Designing a minibinder against UhpA

The surface our binder covers on the transcriptional regulatory protein UhpA is a patch of largely hydrophobic strands, flanked by helices and edged with charged residues. The binder is a helical protein of 94 residues.

Target sequence: MIKVVLIDDHIIVRSGFAQLLSLEEDMVVMGEFGSAKETRQKLPHTKADVCIIDISMPDESGLELLKSIPSGIHCIMLSVNDSEIVVKKLWSKVQKAI

Starting binder: SKEKKRLLELQLRFARIGKKMGQRILEQAEKEGEEPDAEVIALALMIFAEGNPEELKEASEKFKKRVKKAKTPEEAFKEHDKYEEAIKEKIKEQ

In silico complex, binder last:
């Protein structure tokens, strides 16, 4: 069982990823954090194998947060460097296709 | 190393999750009789393609540049197949 934490300040994106990962029988979402501050506070108490980290967060870049993630946790970076309209279009299509 | 091989295997796994999502988007458009949006499919394929670990950085950047230029879903999936093969080659090198 791969234990995943989702780190993204967009509730719709986190919900979309949680639904997407729920299709994988060997994965479980252990936590969802909305900021770098929340992540630093809560991640050490989480037995995560993988963090999915969004680069674009309002308080701190996900790339900066990455530097402080314990080396035993594998980080998968997300980058959607497009307008909010394009991002919403993507997730609308993903939601419909799940 | 053992740690690096596991990270590469996870990267391949998540790349394949992104591909499944792109395939589902294509299938849903066809089911609805709509023209598939190659740009949206390319975005889906890029979600997990940031190239962490460092060994994948060059392959990831090539994939992202090429898939953004894809004019059809088929072109986008071909670029993704190349990206998967690049990850597999790095796994073999471990």
């Amino acid at each position: 069982m791969i234990k995943v934490v989702l780190i993204d300040d967009h509730i719709i994106v986190r919900s979309g990823f949680a639904q997407l990962l729920s299709l994988e029988e060997d994965m479980v979402v252990m936590g969802e954090f909305g900021s770098a501050k929340e992540t630093r506070q809560k991640l050490p108490h989480t037995k995560a194998d993988v963090c999915i980290i969004d680069i674009s967060m309002p308080d701190e870049s996900g790339l900066e947060l990455l530097k402080s993630i314990p080396s035993g946790i594998h980080c998968i970076m997300l980058s959607v460097n497009d307008s909010e309209i394009v991002v919403k279009k993507l997730w609308s299509k993903v939601q419909k296709a799940i | 190393s053992k740690e690096k091989k596991r990270l590469l295997e996870l990267q391949l796994r998540f790349a394949r999750i992104g591909k499944k999502m792109g395939q589902r988007i294509l299938e849903q458009a066809e089911k609805e009789g709509e023209e598939p949006d190659a740009e949206v499919i390319a975005l889906a394929l890029m979600i997990f393609a940031e190239g962490n670990p460092e060994e994948l950085k060059e392959a990831s950047e090539k994939f992202k540049k090429r898939v953004k230029k894809a004019k059809t879903p088929e072109e986008a999936f071909k670029e993704h197949d190349k990206y998967e093969e690049a990850i597999k080659e790095k796994i073999k090198e471990q």

The target's strands present V50, I52 and I76, with H74 nearby, while its acidic E24 and D26 and basic K89, K93 and K96 offer charged partners. Every structure here is predicted, and every outcome comes from comparing computed interfaces, with nothing measured. Each variant is built on the best design so far, called the reference, and judged against it.

Problem. In the binder's first helix, R6 rests against target H74, and K20 forms a salt bridge with target E24. What does R6->L/K20->R do?

Solution. The variant ranks about level with the reference, which stays. The leucine only grazes target H74, and the new arginine keeps the salt bridge, suggesting that either positive side chain serves at position 20.

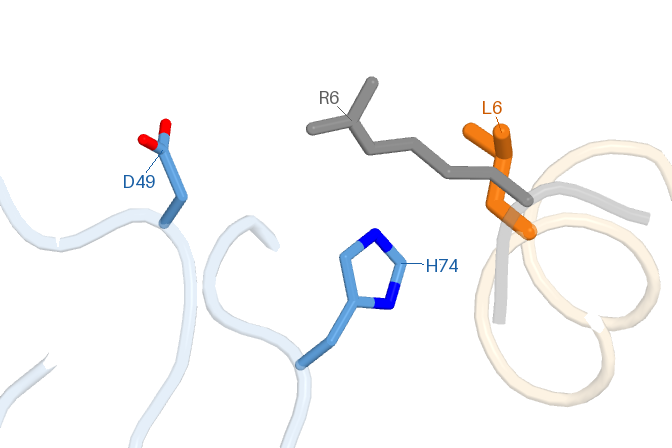
R6->L near target D49 and H74, with the old side chain gray, the new one orange and target residues blue. Throughout, dashed lines are the polar contacts of just the one model drawn; a bond that most other predictions lack is treated as absent in the text.

Problem. Binder Q11 touches target I76, and E32, late in the first helix, pairs with target K96. How does Q11->M/E32->D fare?

Solution. It scores above the reference and replaces it. Both new residues keep those partners, and binder F14 gains target L21, although F48 loses target I76. Methionine may suit a hydrophobic neighbor better than glutamine does, but neither mutation is tested alone.

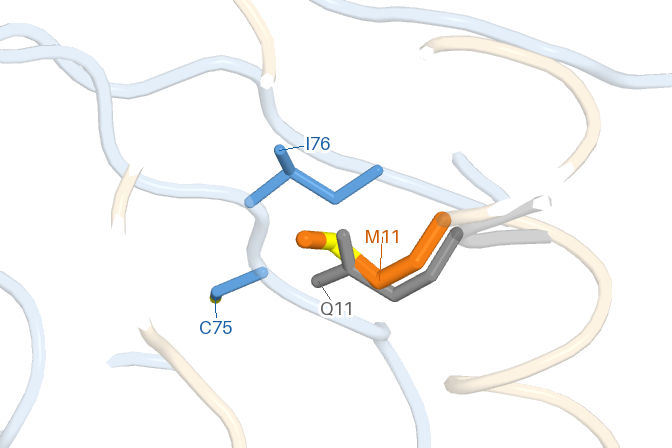
Q11->M beside target C75 and I76.

Problem. Binder L7 lies against target H74. In the second helix, L43 meets target V86 and L90, and I47 meets target F17, L90 and W91. Where does L7->E/L43->F/I47->L rank?

Solution. It ranks lower. The glutamate still reaches target H74, but the phenylalanine loses target V86 and the leucine loses target L90. Shape may matter along the second helix even when the side chains stay hydrophobic.

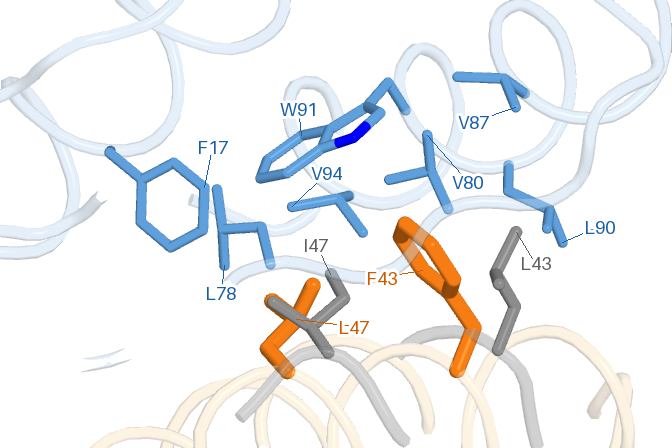
I47->L and L43->F among target F17, L90, W91 and V94.

Problem. Binder L43 touches target V86 and L90, while F48, in the following loop, reaches target F17, I52 and L78. What if they trade side chains, as L43->F/F48->L?

Solution. By the model, binding becomes less likely. Binder F43 now meets target L90, W91 and V94, but L48 loses target L78, and binder D37 loses its salt bridge to target K89. A ring on the helix apparently cannot replace one in the loop.

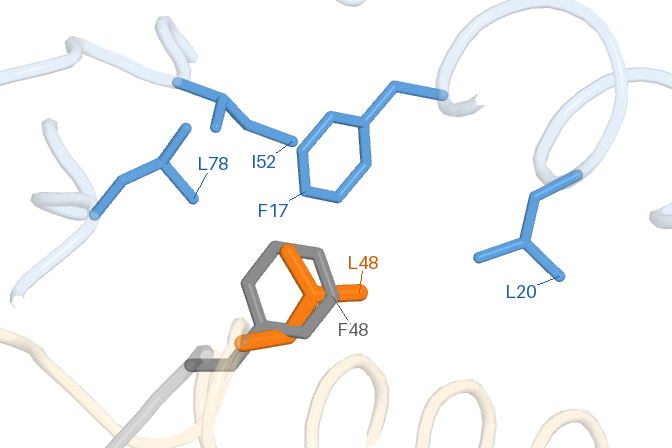
F48->L with target F17, L20, I52 and L78.

Problem. Binder R13 forms salt bridges with target E24 and D26, L7 touches target H74, and R24 only skims target L23, A97 and I98. What follows from L7->Q/R13->H/R24->I?

Solution. This variant scores below the reference. Positions 7 and 24 change little in their contacts. The histidine hydrogen-bonds to target D26, but both salt bridges disappear, so a shorter, mostly neutral residue may serve this acidic edge less well.

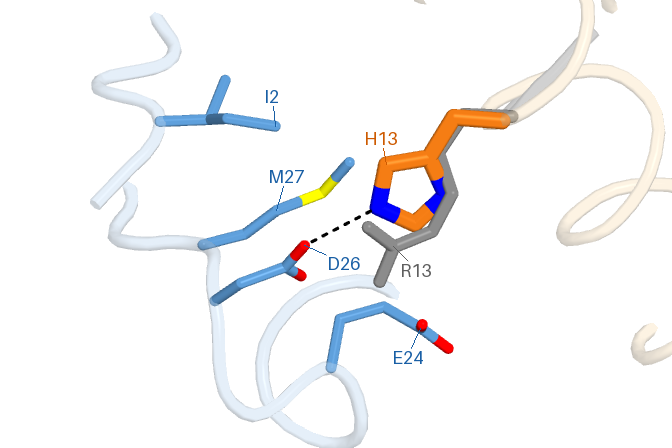
R13->H facing target E24, D26 and M27.

Problem. Binder V40 sits against target K89, L90 and K93, R6 touches target H74, and D32 pairs with target K96. Does R6->Y/D32->E/V40->E help or hurt?

Solution. The design ranks lower. Positions 6 and 32 keep their partners, and E40 forms salt bridges with target K89 and K93. However, it loses target L90, and binder D37 loses target K89. The new charge may merely displace an existing pair while giving up hydrophobic contact.

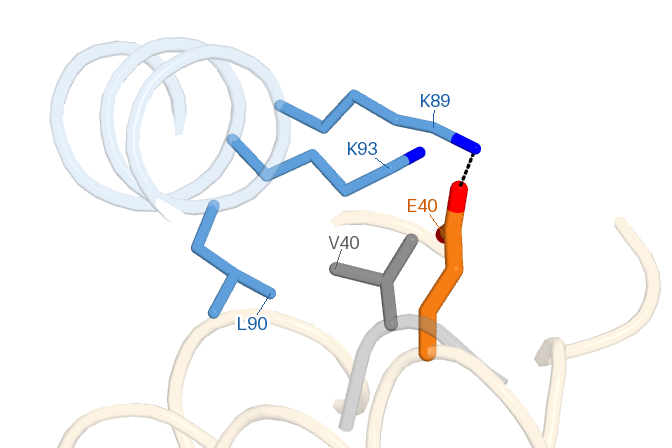
V40->E beside target K89, L90 and K93.

Problem. Binder E3 brushes target H74, L7 leans on that same histidine, and Q28 meets target K96 and A97. What should we expect of E3->L/L7->Y/Q28->D?

Solution. It scores below the reference. Binder L3 remains peripheral, Y7 adds a hydrogen bond to the backbone of target C75, and D28 adds a salt bridge with target K96. Binder F14 loses target L21, but the contacts do not clearly explain the result.

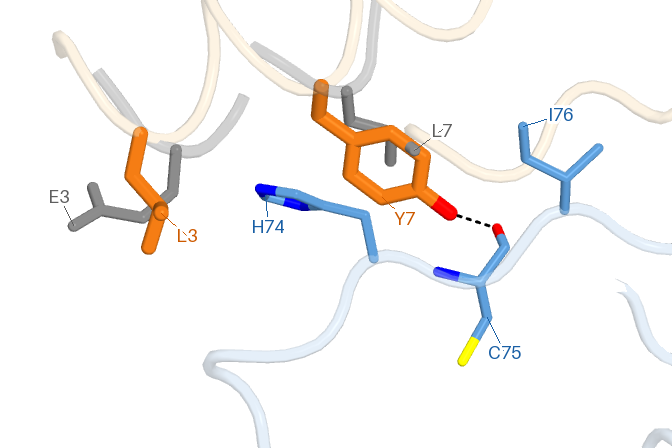
L7->Y and E3->L near target H74, C75 and I76.

Problem. Binder F14 nestles among target L21, M27, V50, I52 and I76, and L43 touches target V86 and L90. What happens with F14->E/L43->F?

Solution. The variant ranks far lower, and the model cannot place the binder reliably. Burying a charge among hydrophobic residues is the likely cause, since the earlier variants carrying L43->F suffer less.

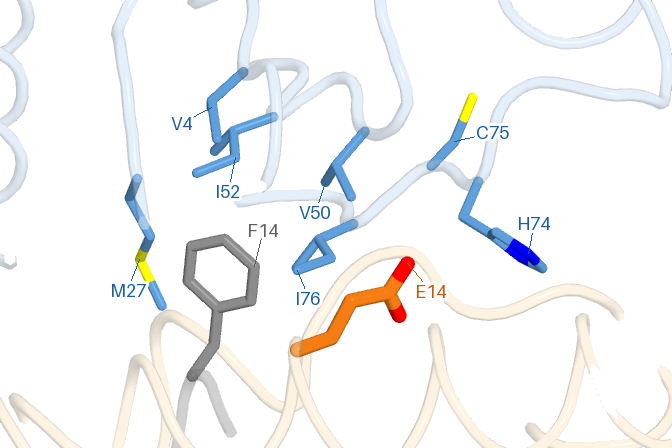
F14->E amid target M27, V50, I52 and I76.

Problem. Binder L7 contacts target H74, while R24 lies just within reach of target L23, A97 and I98. How does L7->V/R24->V compare?

Solution. The model finds it less likely to bind. Binder V7 keeps target H74 and V24 settles against target A97, while other contacts come and go. Valine's branched side chain is generally unfavorable in helices, so two of them may weaken the first helix.

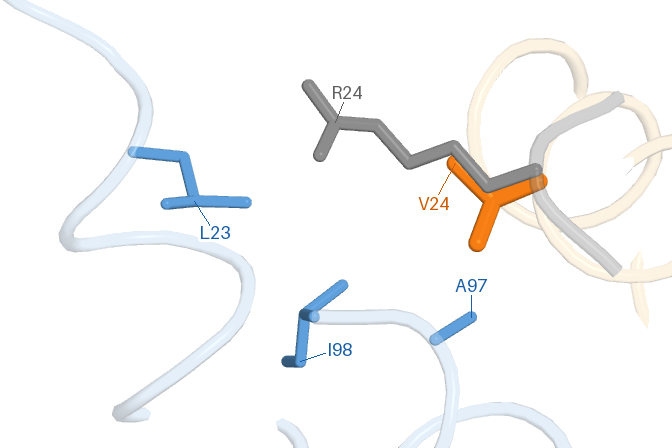
R24->V near target L23, A97 and I98.

Problem. Binder E3 grazes target H74, M11 touches target I76, D32 pairs with target K96, and loop residue E50 lies against target I55, M77, L78 and S79. What comes of E3->M/M11->Q/D32->R/E50->D?

Solution. It ranks higher and becomes the reference. The binder shifts position: M3 meets target G72, Q11 hydrogen-bonds to target H74, R6 pairs with target D49, and the backbone of D50 hydrogen-bonds to that of target M77. These gains may outweigh placing R32 near the like charge of target K89, though no single mutation can take the credit.

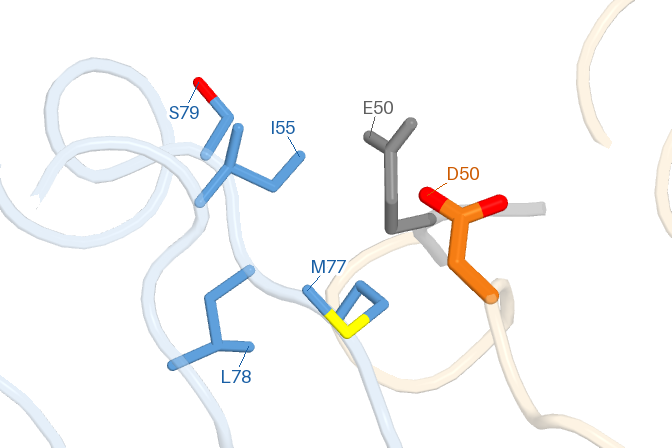
E50->D alongside target I55, M77, L78 and S79.

Problem. Binder I17 touches target L20, E24 and M27, loop residue P53 touches target H74, and K90, in the binder's fourth helix, has no lasting target contact. Where does I17->V/P53->G/K90->L land?

Solution. It scores above the reference, and all three mutations carry forward. The valine loses target L20, and neither of the other new residues holds a target contact. Elsewhere, binder L10, F14 and N52 gain target D49, V4 and L66, respectively, though N52 loses hydrogen bonds to target I73 and H74. A smaller side chain and a freer loop may let the neighbors settle differently.

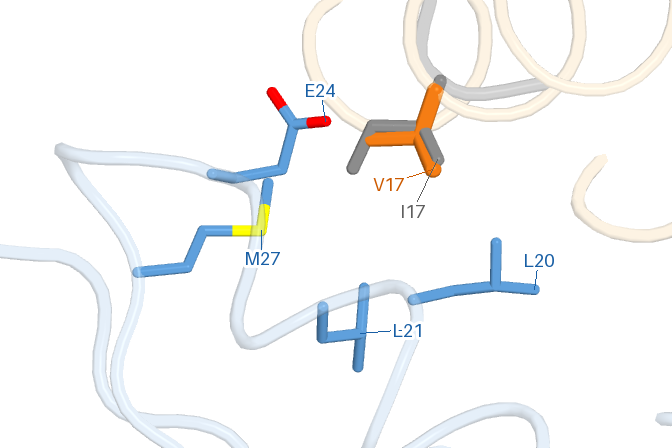
I17->V with target L20, L21, E24 and M27.

Problem. Binder L10 contacts target I2, D49, V50 and H74, and Q11 hydrogen-bonds to that histidine. In the loop, F48 meets target F17, I52, I76 and L78, and N52 shares a backbone hydrogen bond with target C75. What does L10->A/Q11->N/F48->Y/N52->P do?

Solution. It scores far below the reference. The binder moves, A10, N11 and P52 make only glancing contact, and Y48 loses target F17 and I76. Shorter side chains probably cost reach, and proline has no backbone amide hydrogen to donate.

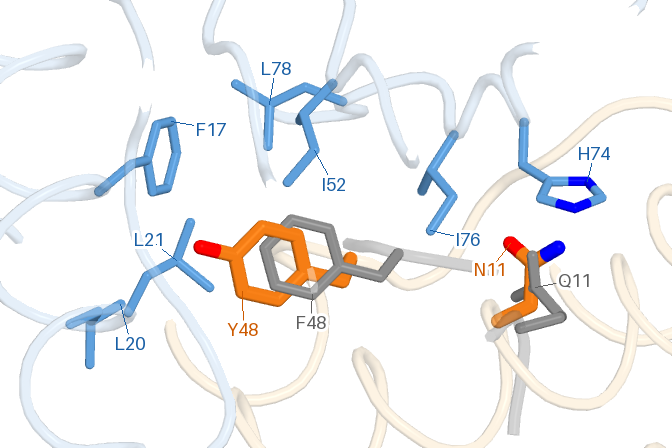
F48->Y and Q11->N with target F17, I52, H74, I76 and L78.

Problem. Binder F14 now contacts target V4, M27, V50, I52 and I76, R24 touches target L90, and F48 covers target F17, I52, I76 and L78. How does F14->Y/R24->K/F48->H rank?

Solution. Far lower. In a shifted pose, Y14 keeps only target I52 and I76, H48 keeps only target F17, and K24 hardly reaches the target. The patch seems to favor nonpolar rings, perhaps because polar groups are costly to bury there.

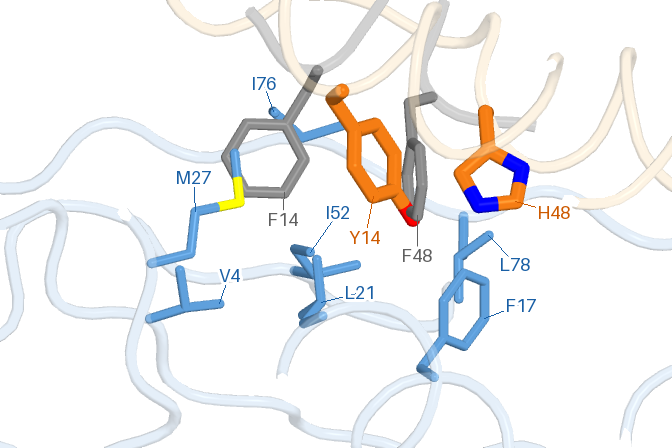
F14->Y and F48->H among target V4, F17, M27, I52 and I76.

Problem. Binder R32 skims target V94, V40 meets target I85 and K89, I47 meets target F17, D82, S83 and V86, and D50 bonds to the backbone of target M77. What is the effect of R32->E/V40->T/I47->L/D50->P?

Solution. Predicted binding becomes far less likely. Binder E32 stays marginal and L47 keeps the same partners, but T40 loses target I85. With P50 touching target I76, the backbone hydrogen bonds to target M77 and C75 both vanish, suggesting that proline disrupts the loop's pairing with the strand.

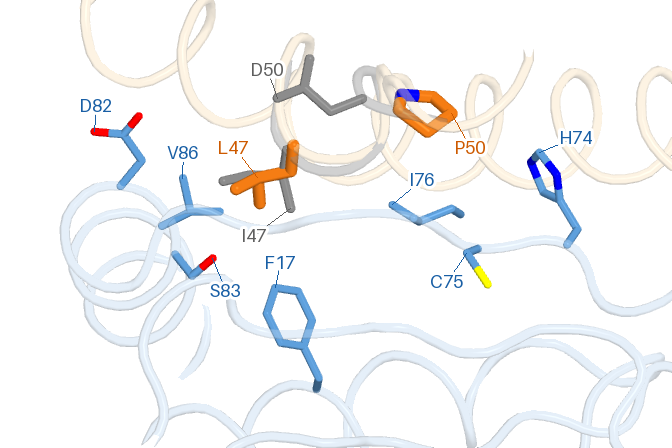
I47->L and D50->P near target F17, C75, I76 and V86.

Problem. Binder A44 touches target V86, I47 lies against target F17, D82, S83 and V86, and R32 brushes target V94. What about R32->W/A44->Y/I47->Y?

Solution. The variant ranks far lower. Binder W32 scarcely engages, Y44 hydrogen-bonds to the backbone of target L90, and Y47 trades target D82 for L78. Meanwhile binder I25 loses target K89 and L90, and V40 loses target I85. The bulky rings may pry neighboring contacts apart.

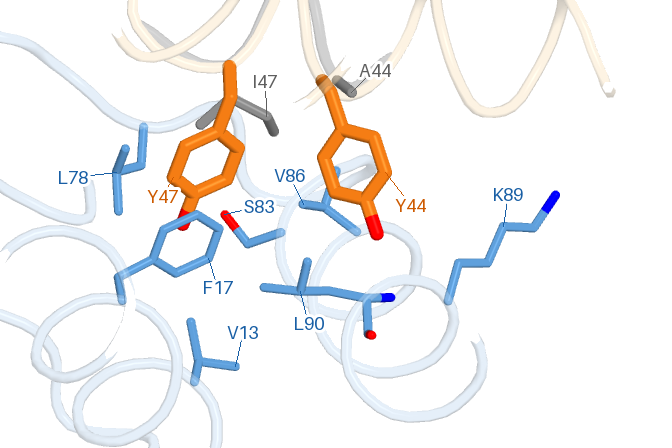
I47->Y and A44->Y against target F17, L78, V86 and L90.

Problem. Binder L10 sits among target I2, D49, V50 and H74, M21 touches target L20 and L90, and N52 meets target L66 and C75. How does L10->V/M21->E/N52->D fare?

Solution. It scores far below the reference. The valine retains only target H74, while both acidic residues keep their predecessors' partners. An unchanged neighbor can still be a poor match: glutamate between two leucines probably pays for shedding water, adding to the losses at position 10.

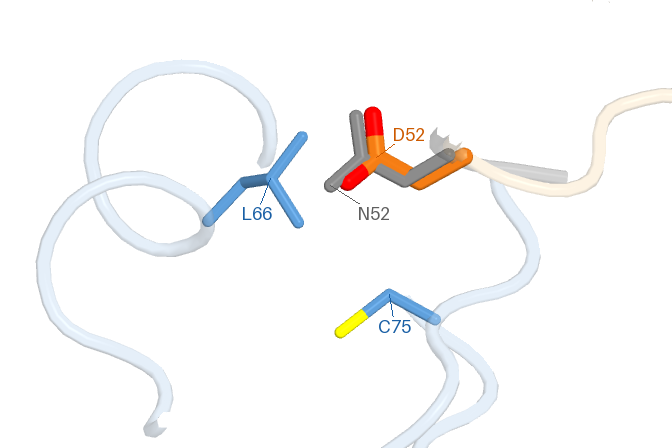
N52->D beside target L66 and C75.

Problem. Binder L7 touches target H74, F14 spans target V4, M27, V50, I52 and I76, and A44 meets target V86. What results from L7->A/F14->L/A44->K?

Solution. By the model, this variant is far less likely to bind. The alanine keeps target H74, but L14 reaches only target M27 and I76, and K44 finds no consistent partner. Leucine may underfill the ring's site, and lysine seems ill suited to facing a valine.

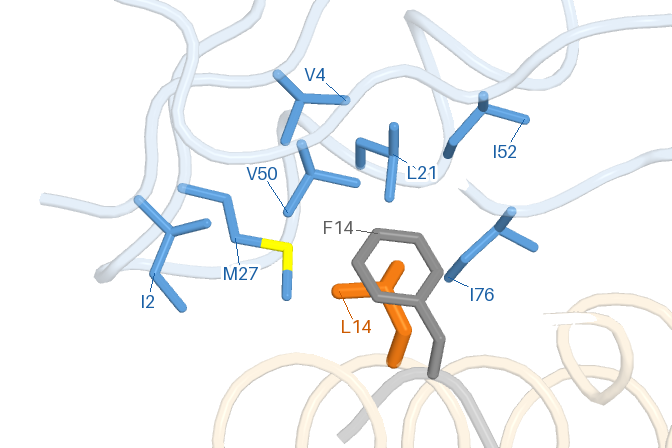
F14->L amid target V4, M27, V50, I52 and I76.

Problem. Binder Q11 hydrogen-bonds to target H74, R13 pairs with target E24 and D26, and F14 occupies the hydrophobic patch around target I52. Where does Q11->T/R13->V/F14->L rank?

Solution. It ranks far lower, with no dependable placement from which to read contacts. Removing the ring together with the polar anchors beside it plausibly leaves too little to position the first helix.

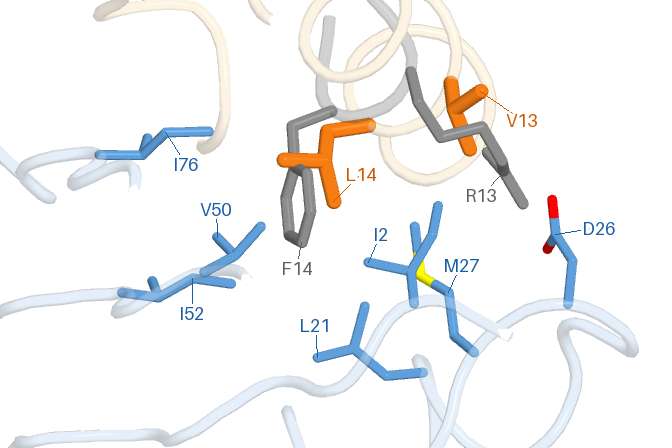
F14->L and R13->V with target D26, M27, V50, I52 and I76.

The best design overall carries E3->M/I17->V/E32->R/E50->D/P53->G/K90->L, with position 11 back at its original glutamine. It ranks far higher than the start, and its interface is predicted with confidence.

Final binder: SKMKKRLLELQLRFARVGKKMGQRILEQAEKRGEEPDAEVIALALMIFADGNGEELKEASEKFKKRVKKAKTPEEAFKEHDKYEEAIKELIKEQ

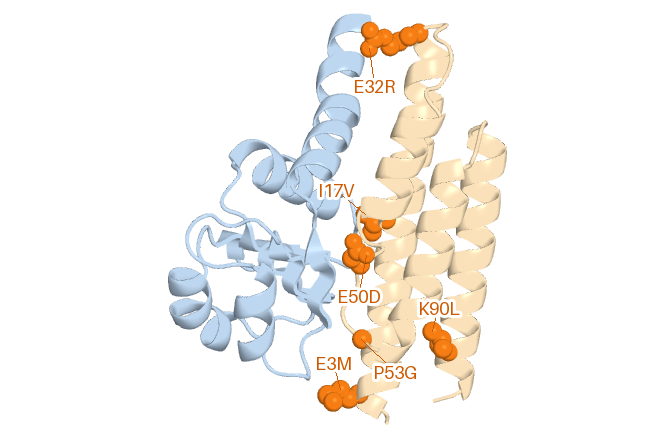
The whole final complex, with the target pale blue, the binder pale orange and side chains that differ from the start as orange spheres.

What, then, does this target want? The predictions favor a hydrophobic center, with binder F14 and F48 over target I52 and I76, supported by L10 and M21. Along the binder's second helix they favor modest nonpolar side chains: V40, L43, A44 and I47. Around that center they favor positive binder residues at 6, 13 and 20 facing the target's acidic groups, Q11 bonding to target H74, and a loop whose backbone at 50 and 52 pairs with target M77 and C75.

Because the mutations come in groups, the cautions are inferences. The predictions disfavor polar or smaller replacements for binder F14 and F48, shorter side chains at 10 and 13, negative charge at 21 or 40, bulky residues at 43, 44 and 47, and proline at 50 or 52.